A binder for this site on a bacterial PpiC domain-containing protein had to cover nonpolar side chains, many of them in loops, while accommodating the glutamates and exposed backbone among them. The binder was a nanobody, numbered here sequentially along its chain, as is the target. All complexes were modelled, and every binding outcome is a prediction drawn from those models.

Target: MLAGEMRARYILVETEASARKILEKMAQGADFSQLAQQLSIAPNAKQGGDLGFFGPGELMPEIEEVVVKLKVGELSPVVELPVGYIVVQRLN

Starting nanobody: QVQLVESGGGLVQPGGSLRLSCAASRSISNIWLVGWYRQAPGKERESVASHLSGRPPKYADSVKGRFTISRDNAKNTVYLQMNSLKPEDTAVYYCTTTDRTGARESWGQGTQVTVSS

This is the structural model for those sequences.
Amino acid sequence: MLAGEMRARYILVETEASARKILEKMAQGADFSQLAQQLSIAPNAKQGGDLGFFGPGELMPEIEEVVVKLKVGELSPVVELPVGYIVVQRLN
Amino acid sequence: QVQLVESGGGLVQPGGSLRLSCAASRSISNIWLVGWYRQAPGKERESVASHLSGRPPKYADSVKGRFTISRDNAKNTVYLQMNSLKPEDTAVYYCTTTDRTGARESWGQGTQVTVSS
């Protein structure tokens, strides 16, 4: 049993306003993967922001702390990082 | 997993300079983010400098104009040039890199910088 394995995806943008706009678009039914491909500045943008499966301690603490609090399918609020702002969605 | 080894720390007087080096076990030419963090005793770690590939470096306000991050891809090395050092710069300095998702960090063991008269 691989307890603790999770999956998530994220979108990184430069401003809080842009991150909040992503949350608004998601509330209106937009596709997260398409938004990531169009707007994310992260290196996994072309893969829809996908982080794959991960266990405890694999991700930056700032991201892991957010994912562990989310239910499957849930979006995070805007999270500030040193390099920008993210929205994270838990997938597993 | 990339291994990172910092060096170049030491004891220096206020106003002095040090250059920190961070040797990587793999090529850094395609690494999206490299950075330097520091942690003083009893304080949380803080970003000092970061460099996203293809964009200008970013610096903490407390070090702007005094510190410069750079990369030498041929030597697989990240540098932090620290000028006009102050006692407030005393900390363990860590270099970091990220994987191709941007969310998995590798850290070196750290190198101590002590600025004291």

Initially, the binder's CDR1 and CDR2 loops lay against target Leu12, Glu14, Ile41 to Pro43 and Val83, while CDR3 reached Tyr10, Leu51 and Glu58 to Met60. Each mutant was built on and compared with the reference, the best design up to that point.

The first mutant, p.Glu105Leu in CDR3, improved predicted binding and became the reference. Glutamate had rested against target Met60. Leucine kept that contact and added a backbone-to-backbone hydrogen bond with target Glu58, while the binder's framework Tyr37 gained contacts with Pro61 and Glu62. An uncharged side chain probably suited a methionine flanked by acidic residues.

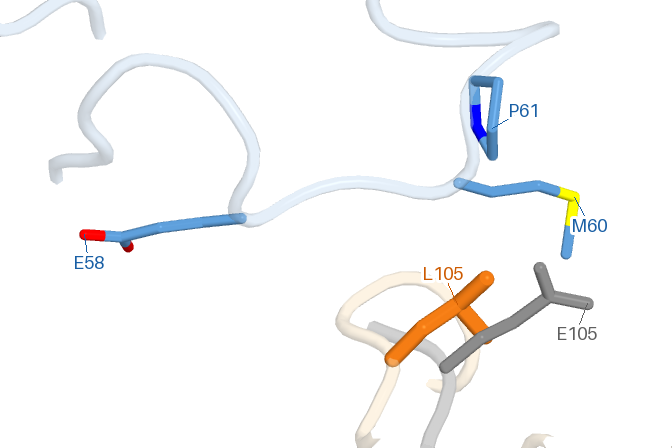
The p.Glu105Leu change beside Glu58, Met60 and Pro61, with the old side chain gray, the new one orange and target residues blue. Dashes in these pictures mark polar contacts in a single prediction; the text follows the consensus of the predictions, so the two can differ.

Binding was evaluated for p.Trp32Leu in CDR1, which hurt the prediction badly. Tryptophan had covered target Leu12, Ala42 and Pro43, whereas leucine reached only Pro43. This nonpolar patch seemed to need a broader side chain.

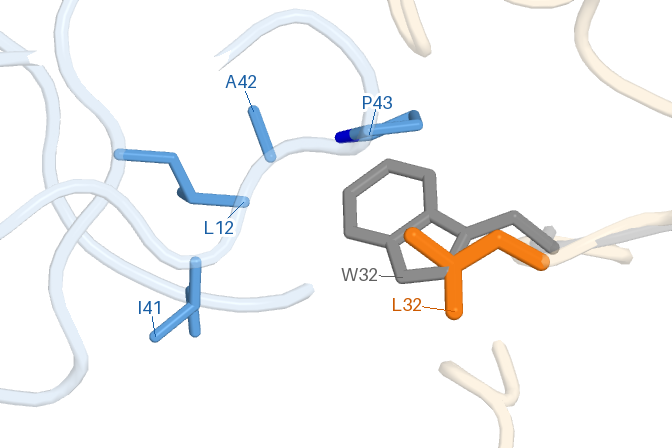
The p.Trp32Leu change with target Leu12, Ile41, Ala42 and Pro43.

When p.Ala103Thr was put into CDR3, predicted affinity fell sharply. Alanine had sat against target Tyr10, its backbone hydrogen-bonded to that of Met60. Threonine lost both interactions, and the binder's Thr101 left target Asn44 and Leu51. Branching so near the backbone may have displaced the loop.

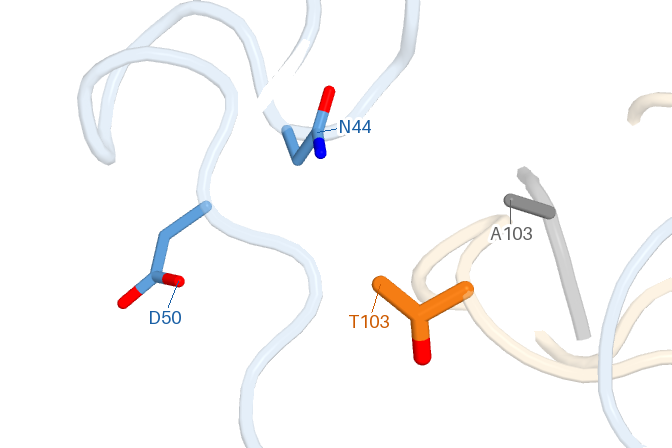
The p.Ala103Thr change near target Asn44 and Asp50, with the old binder overlaid on the new pose.

For p.Ala103Trp, the computed call was much weaker binding. Tryptophan retained the bond to target Met60, hydrogen-bonded to Tyr10 and reached Leu12, Leu51, Ile63, Leu81 and Val83, although the binder's Thr101 lost Asn44. These richer contacts did not explain the result, but the bulk may have been hard to accommodate.

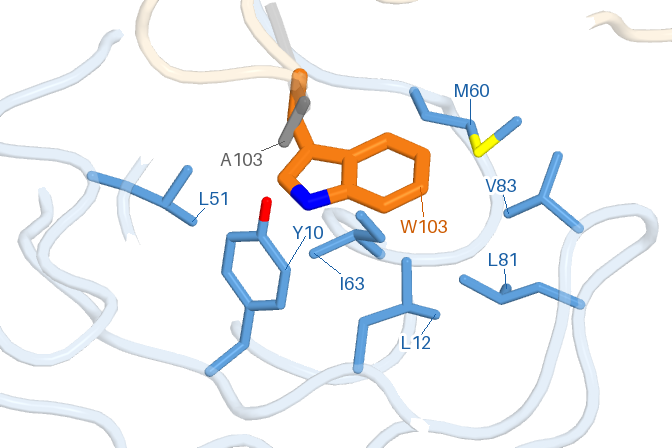
The p.Ala103Trp change among target Tyr10, Leu12, Leu51, Met60, Ile63, Leu81 and Val83.

Evaluation of p.Trp32Phe/p.Leu52Ile showed a gain in predicted binding, and both changes entered the reference. Phenylalanine covered the same target patch as tryptophan and also touched Ile41. In CDR2, isoleucine met target Val83 as leucine had. The smaller aromatic ring may have fitted better, though neither change was tested alone.

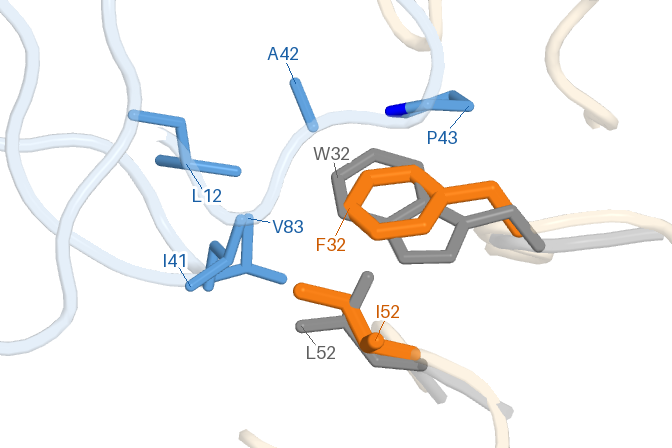
The p.Trp32Phe/p.Leu52Ile changes with target Leu12, Ile41, Ala42, Pro43 and Val83.

With p.Ile52Leu/p.Arg55Lys/p.Arg104Tyr/p.Leu105Glu, expected affinity dropped steeply. Leu52 still met target Val83, and Lys55 preserved the salt bridge to Glu14. Tyr104, however, gave up arginine's salt bridge to target Glu58 and its hydrogen bond to the Phe53 backbone. Glu105 lost the backbone bond to Glu58, and the binder's Tyr37 disengaged. The CDR3 changes were the likelier cause.

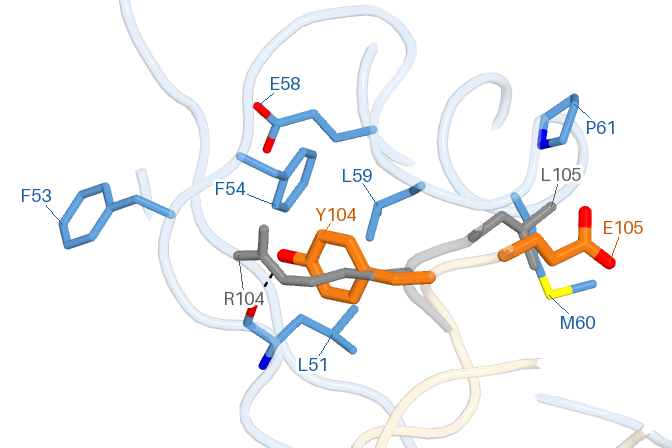
The p.Arg104Tyr/p.Leu105Glu changes near target Phe53, Glu58, Met60 and Pro61.

The mutant p.Phe32Leu/p.Ile52Tyr/p.Arg100Met/p.Ala103Trp was predicted to bind far more weakly. It could not be placed reliably on the target, so its contacts were unknown. Leucine at binder position 32 and tryptophan at 103 had each already fared badly alone.

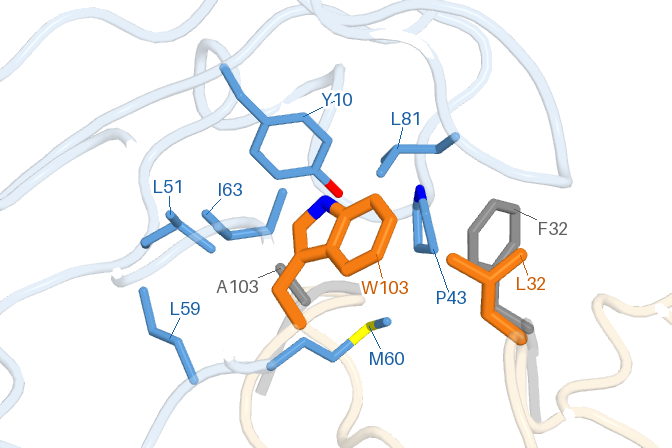
The p.Ala103Trp/p.Phe32Leu changes with target Tyr10, Pro43, Leu51 and Met60.

Binding was next evaluated for p.Leu33Val in CDR1, which neither helped nor hurt the prediction. Valine lay against target Val83 just as leucine had, suggesting that a shorter nonpolar group sufficed. The reference kept leucine.

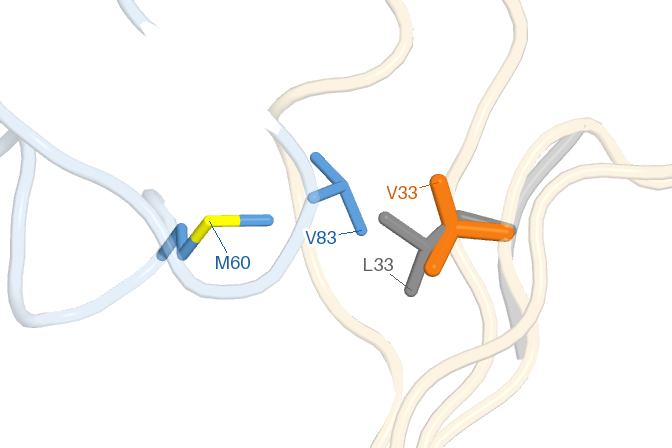
The p.Leu33Val change beside target Met60 and Val83.

When the binder received p.Arg55His/p.Arg100Phe/p.Gly102Ala/p.Ala103Val, predicted affinity fell a long way. No dependable pose emerged. The changes removed the arginine paired with target Glu14 and enlarged two small CDR3 residues near Tyr10 and Met60, and either could have contributed.

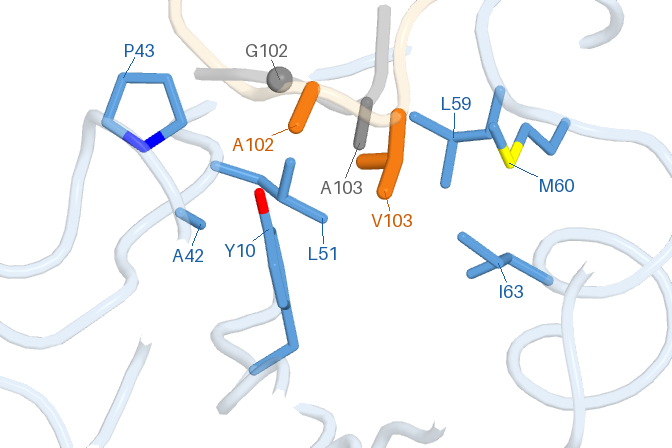
The p.Ala103Val/p.Gly102Ala changes near target Tyr10, Pro43 and Met60.

For p.Ile31Val/p.Leu33Val/p.Ser53Ile/p.Arg100Asp, the modelled call was improved binding, and the reference took all four changes. Binder positions 31 and 53 made no stable contact before or after, Val33 still met target Val83, and Asp100 only grazed Pro43 and Asn44, as arginine had. Elsewhere, the binder's Ser50 gained a hydrogen bond to the target Pro82 backbone, and its Lys58 moved from Pro82 to Val83. The benefit may have been indirect and could not be assigned to one change.

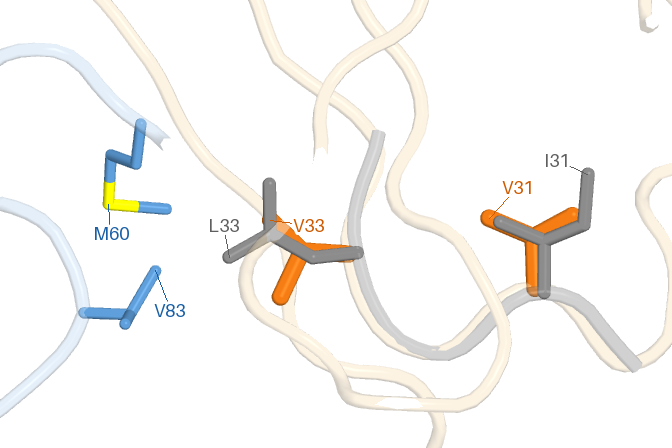
The p.Leu33Val/p.Ile31Val changes with target Met60 and Val83.

Evaluation of p.Phe32Tyr showed that it hurt predicted binding. Tyrosine kept target Leu12, Ala42 and Pro43 but traded packing against Ile41 for a hydrogen bond to its backbone. That bond perhaps failed to repay the cost of taking a hydroxyl out of water.

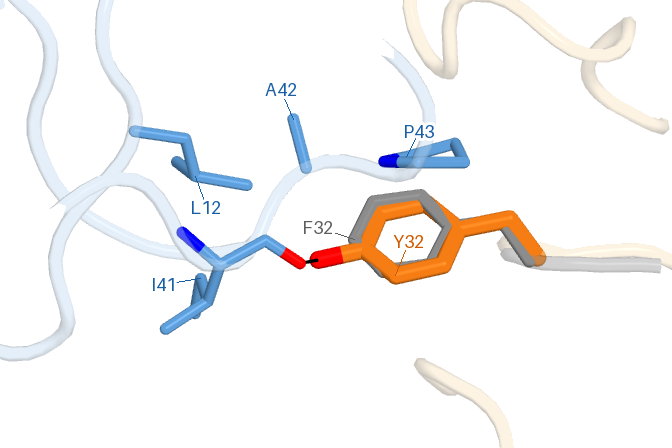
The p.Phe32Tyr change against target Leu12, Ile41, Ala42 and Pro43.

Putting in p.Phe32Tyr/p.Ile52Leu/p.Arg55Glu/p.Leu105Glu lowered expected affinity greatly. Leu52 added a contact with target Ile41, but Tyr32 retained only Pro43, and Glu55 replaced the salt bridge to Glu14 with a like charge, presumably repulsive. Glu105 again lacked the backbone bond to target Glu58, and the binder's Tyr37 again lost Pro61 and Glu62.

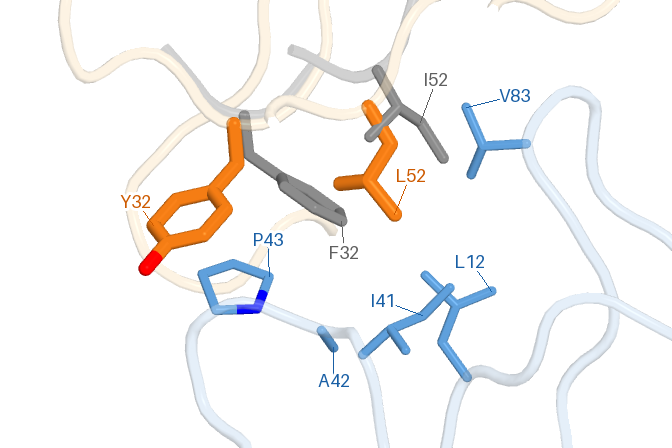
The p.Phe32Tyr/p.Ile52Leu changes near target Leu12, Ile41, Pro43 and Val83.

The call for p.Arg55Gly/p.Gly102Ser was a large weakening of predicted binding. The model found no trustworthy placement. Glycine could not supply arginine's salt bridge to target Glu14 or its packing against Ile41, and serine may have constrained CDR3 where glycine had skimmed Tyr10, Pro43 and Met60.

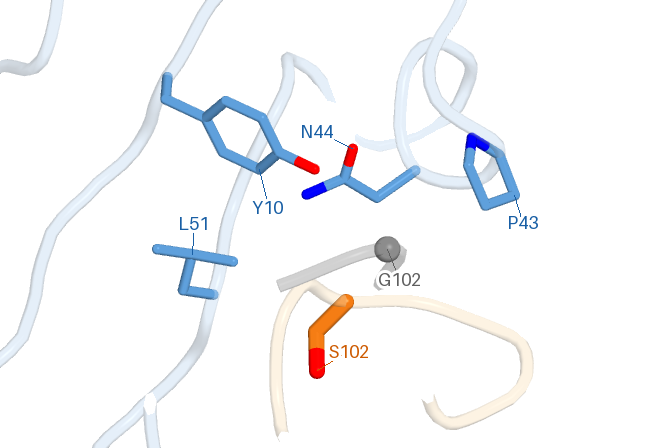
The p.Gly102Ser change near target Tyr10, Pro43, Asn44 and Leu51.

Binding was evaluated for p.Phe32Leu/p.Ser50Tyr/p.Asp99Phe/p.Leu105Lys, which severely hurt the prediction. Its pose was too uncertain to interpret. It replaced the binder's partners for target Leu12, Pro82 and Met60 together, and only the change to leucine had a precedent, the earlier loss at position 32.

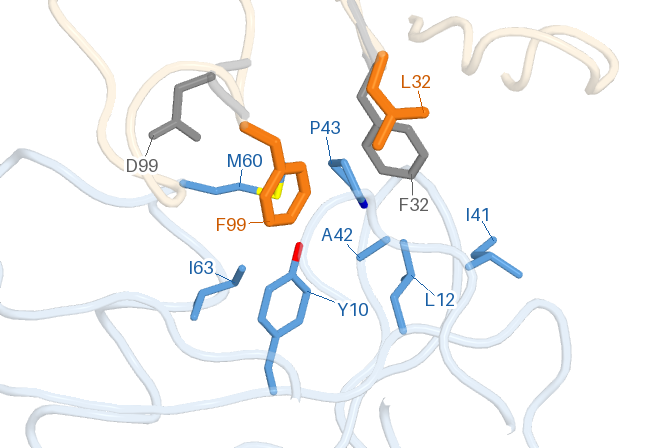
The p.Phe32Leu/p.Asp99Phe changes, overlaid on the earlier design's pose, near target Tyr10, Leu12, Pro43 and Met60.

When p.Asp99Gly/p.Thr101Ser went into CDR3, computed affinity declined steeply. Position 99 brushed target Pro43 either way. Serine kept threonine's backbone hydrogen bond to target Tyr10 but lost the packing against Asn44 and Leu51. The missing methyl group may have mattered, as may added flexibility from glycine.

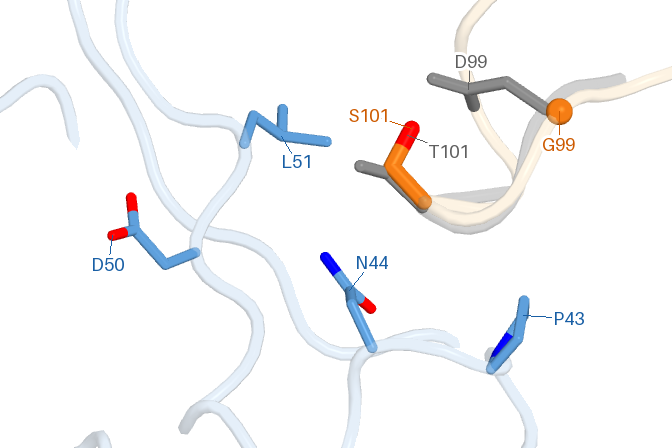
The p.Thr101Ser/p.Asp99Gly changes with target Pro43, Asn44, Asp50 and Leu51.

The mutant p.Thr98Ile/p.Leu105Tyr was predicted to bind much less well. Ile98 pressed on target Met60, which threonine had scarcely reached, and Tyr105 contacted Met60 and Pro61. However, the backbone bond to target Glu58 disappeared, as did the hold of binder Tyr37 on Pro61 and its hydrogen bond to Glu62. The added bulk may have crowded out these interactions.

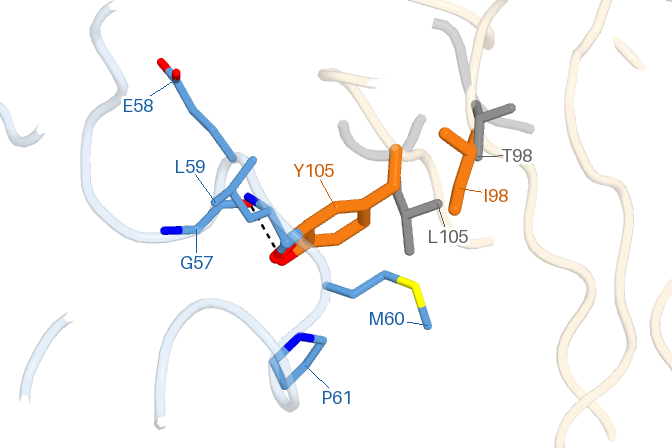
The p.Leu105Tyr/p.Thr98Ile changes beside target Glu58, Met60 and Pro61.

Evaluation of p.Arg104Pro showed heavy damage to predicted binding. No reliable complex was obtained. Arginine had paired with target Glu58 and hydrogen-bonded to the backbone of Leu51 and Phe53. Proline could do neither, and its ring may also have distorted CDR3.

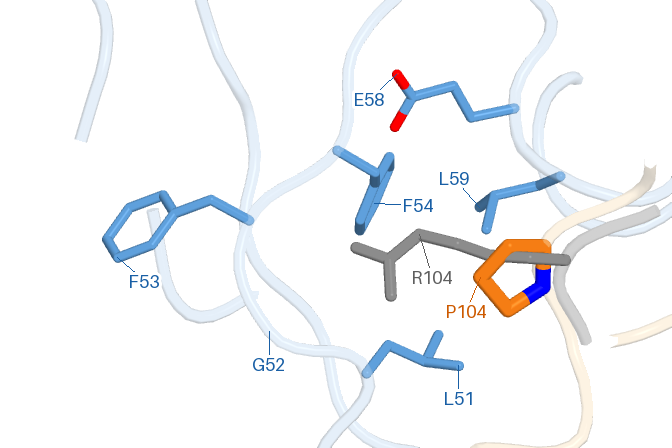
The p.Arg104Pro change near target Leu51, Phe53 and Glu58.

The best design overall carried p.Ile31Val/p.Trp32Phe/p.Leu33Val/p.Leu52Ile/p.Ser53Ile/p.Arg100Asp/p.Glu105Leu. It was predicted to bind far better than the starting nanobody, with a confidently modelled interface.

Final nanobody: QVQLVESGGGLVQPGGSLRLSCAASRSISNVFVVGWYRQAPGKERESVASHIIGRPPKYADSVKGRFTISRDNAKNTVYLQMNSLKPEDTAVYYCTTTDDTGARLSWGQGTQVTVSS

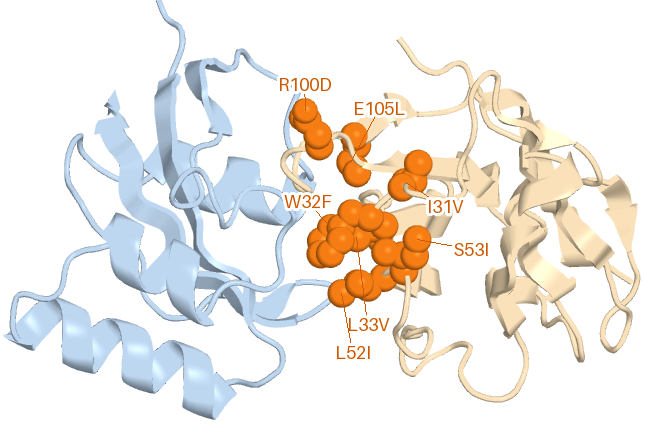
The whole final complex, with the target pale blue, the binder pale orange and side chains that differ from the start as orange spheres.

The predictions favored nonpolar side chains that fitted closely. At binder position 32, phenylalanine appeared best suited to target Leu12 and Ile41 to Pro43, while aliphatic residues at 33 and 52 covered Val83. In CDR3, they favored Thr101 against target Asn44 and Leu51, a small Ala103 beside Tyr10, and Leu105 on Met60, a combination that preserved backbone bonds to Tyr10, Met60 and Glu58. Around these, the preferred models placed binder Arg55 against target Glu14, Arg104 against Glu58, and Tyr37 against Pro61 and Glu62.

The choices to avoid, by the same predictions, were leucine or tyrosine at binder position 32, branching or bulk at 103, proline at 104 and glutamate at 105. Removing the positive charge at 55 also looked costly, though it was only tested alongside other changes. Extra contacts alone were a poor guide to which design would be favored.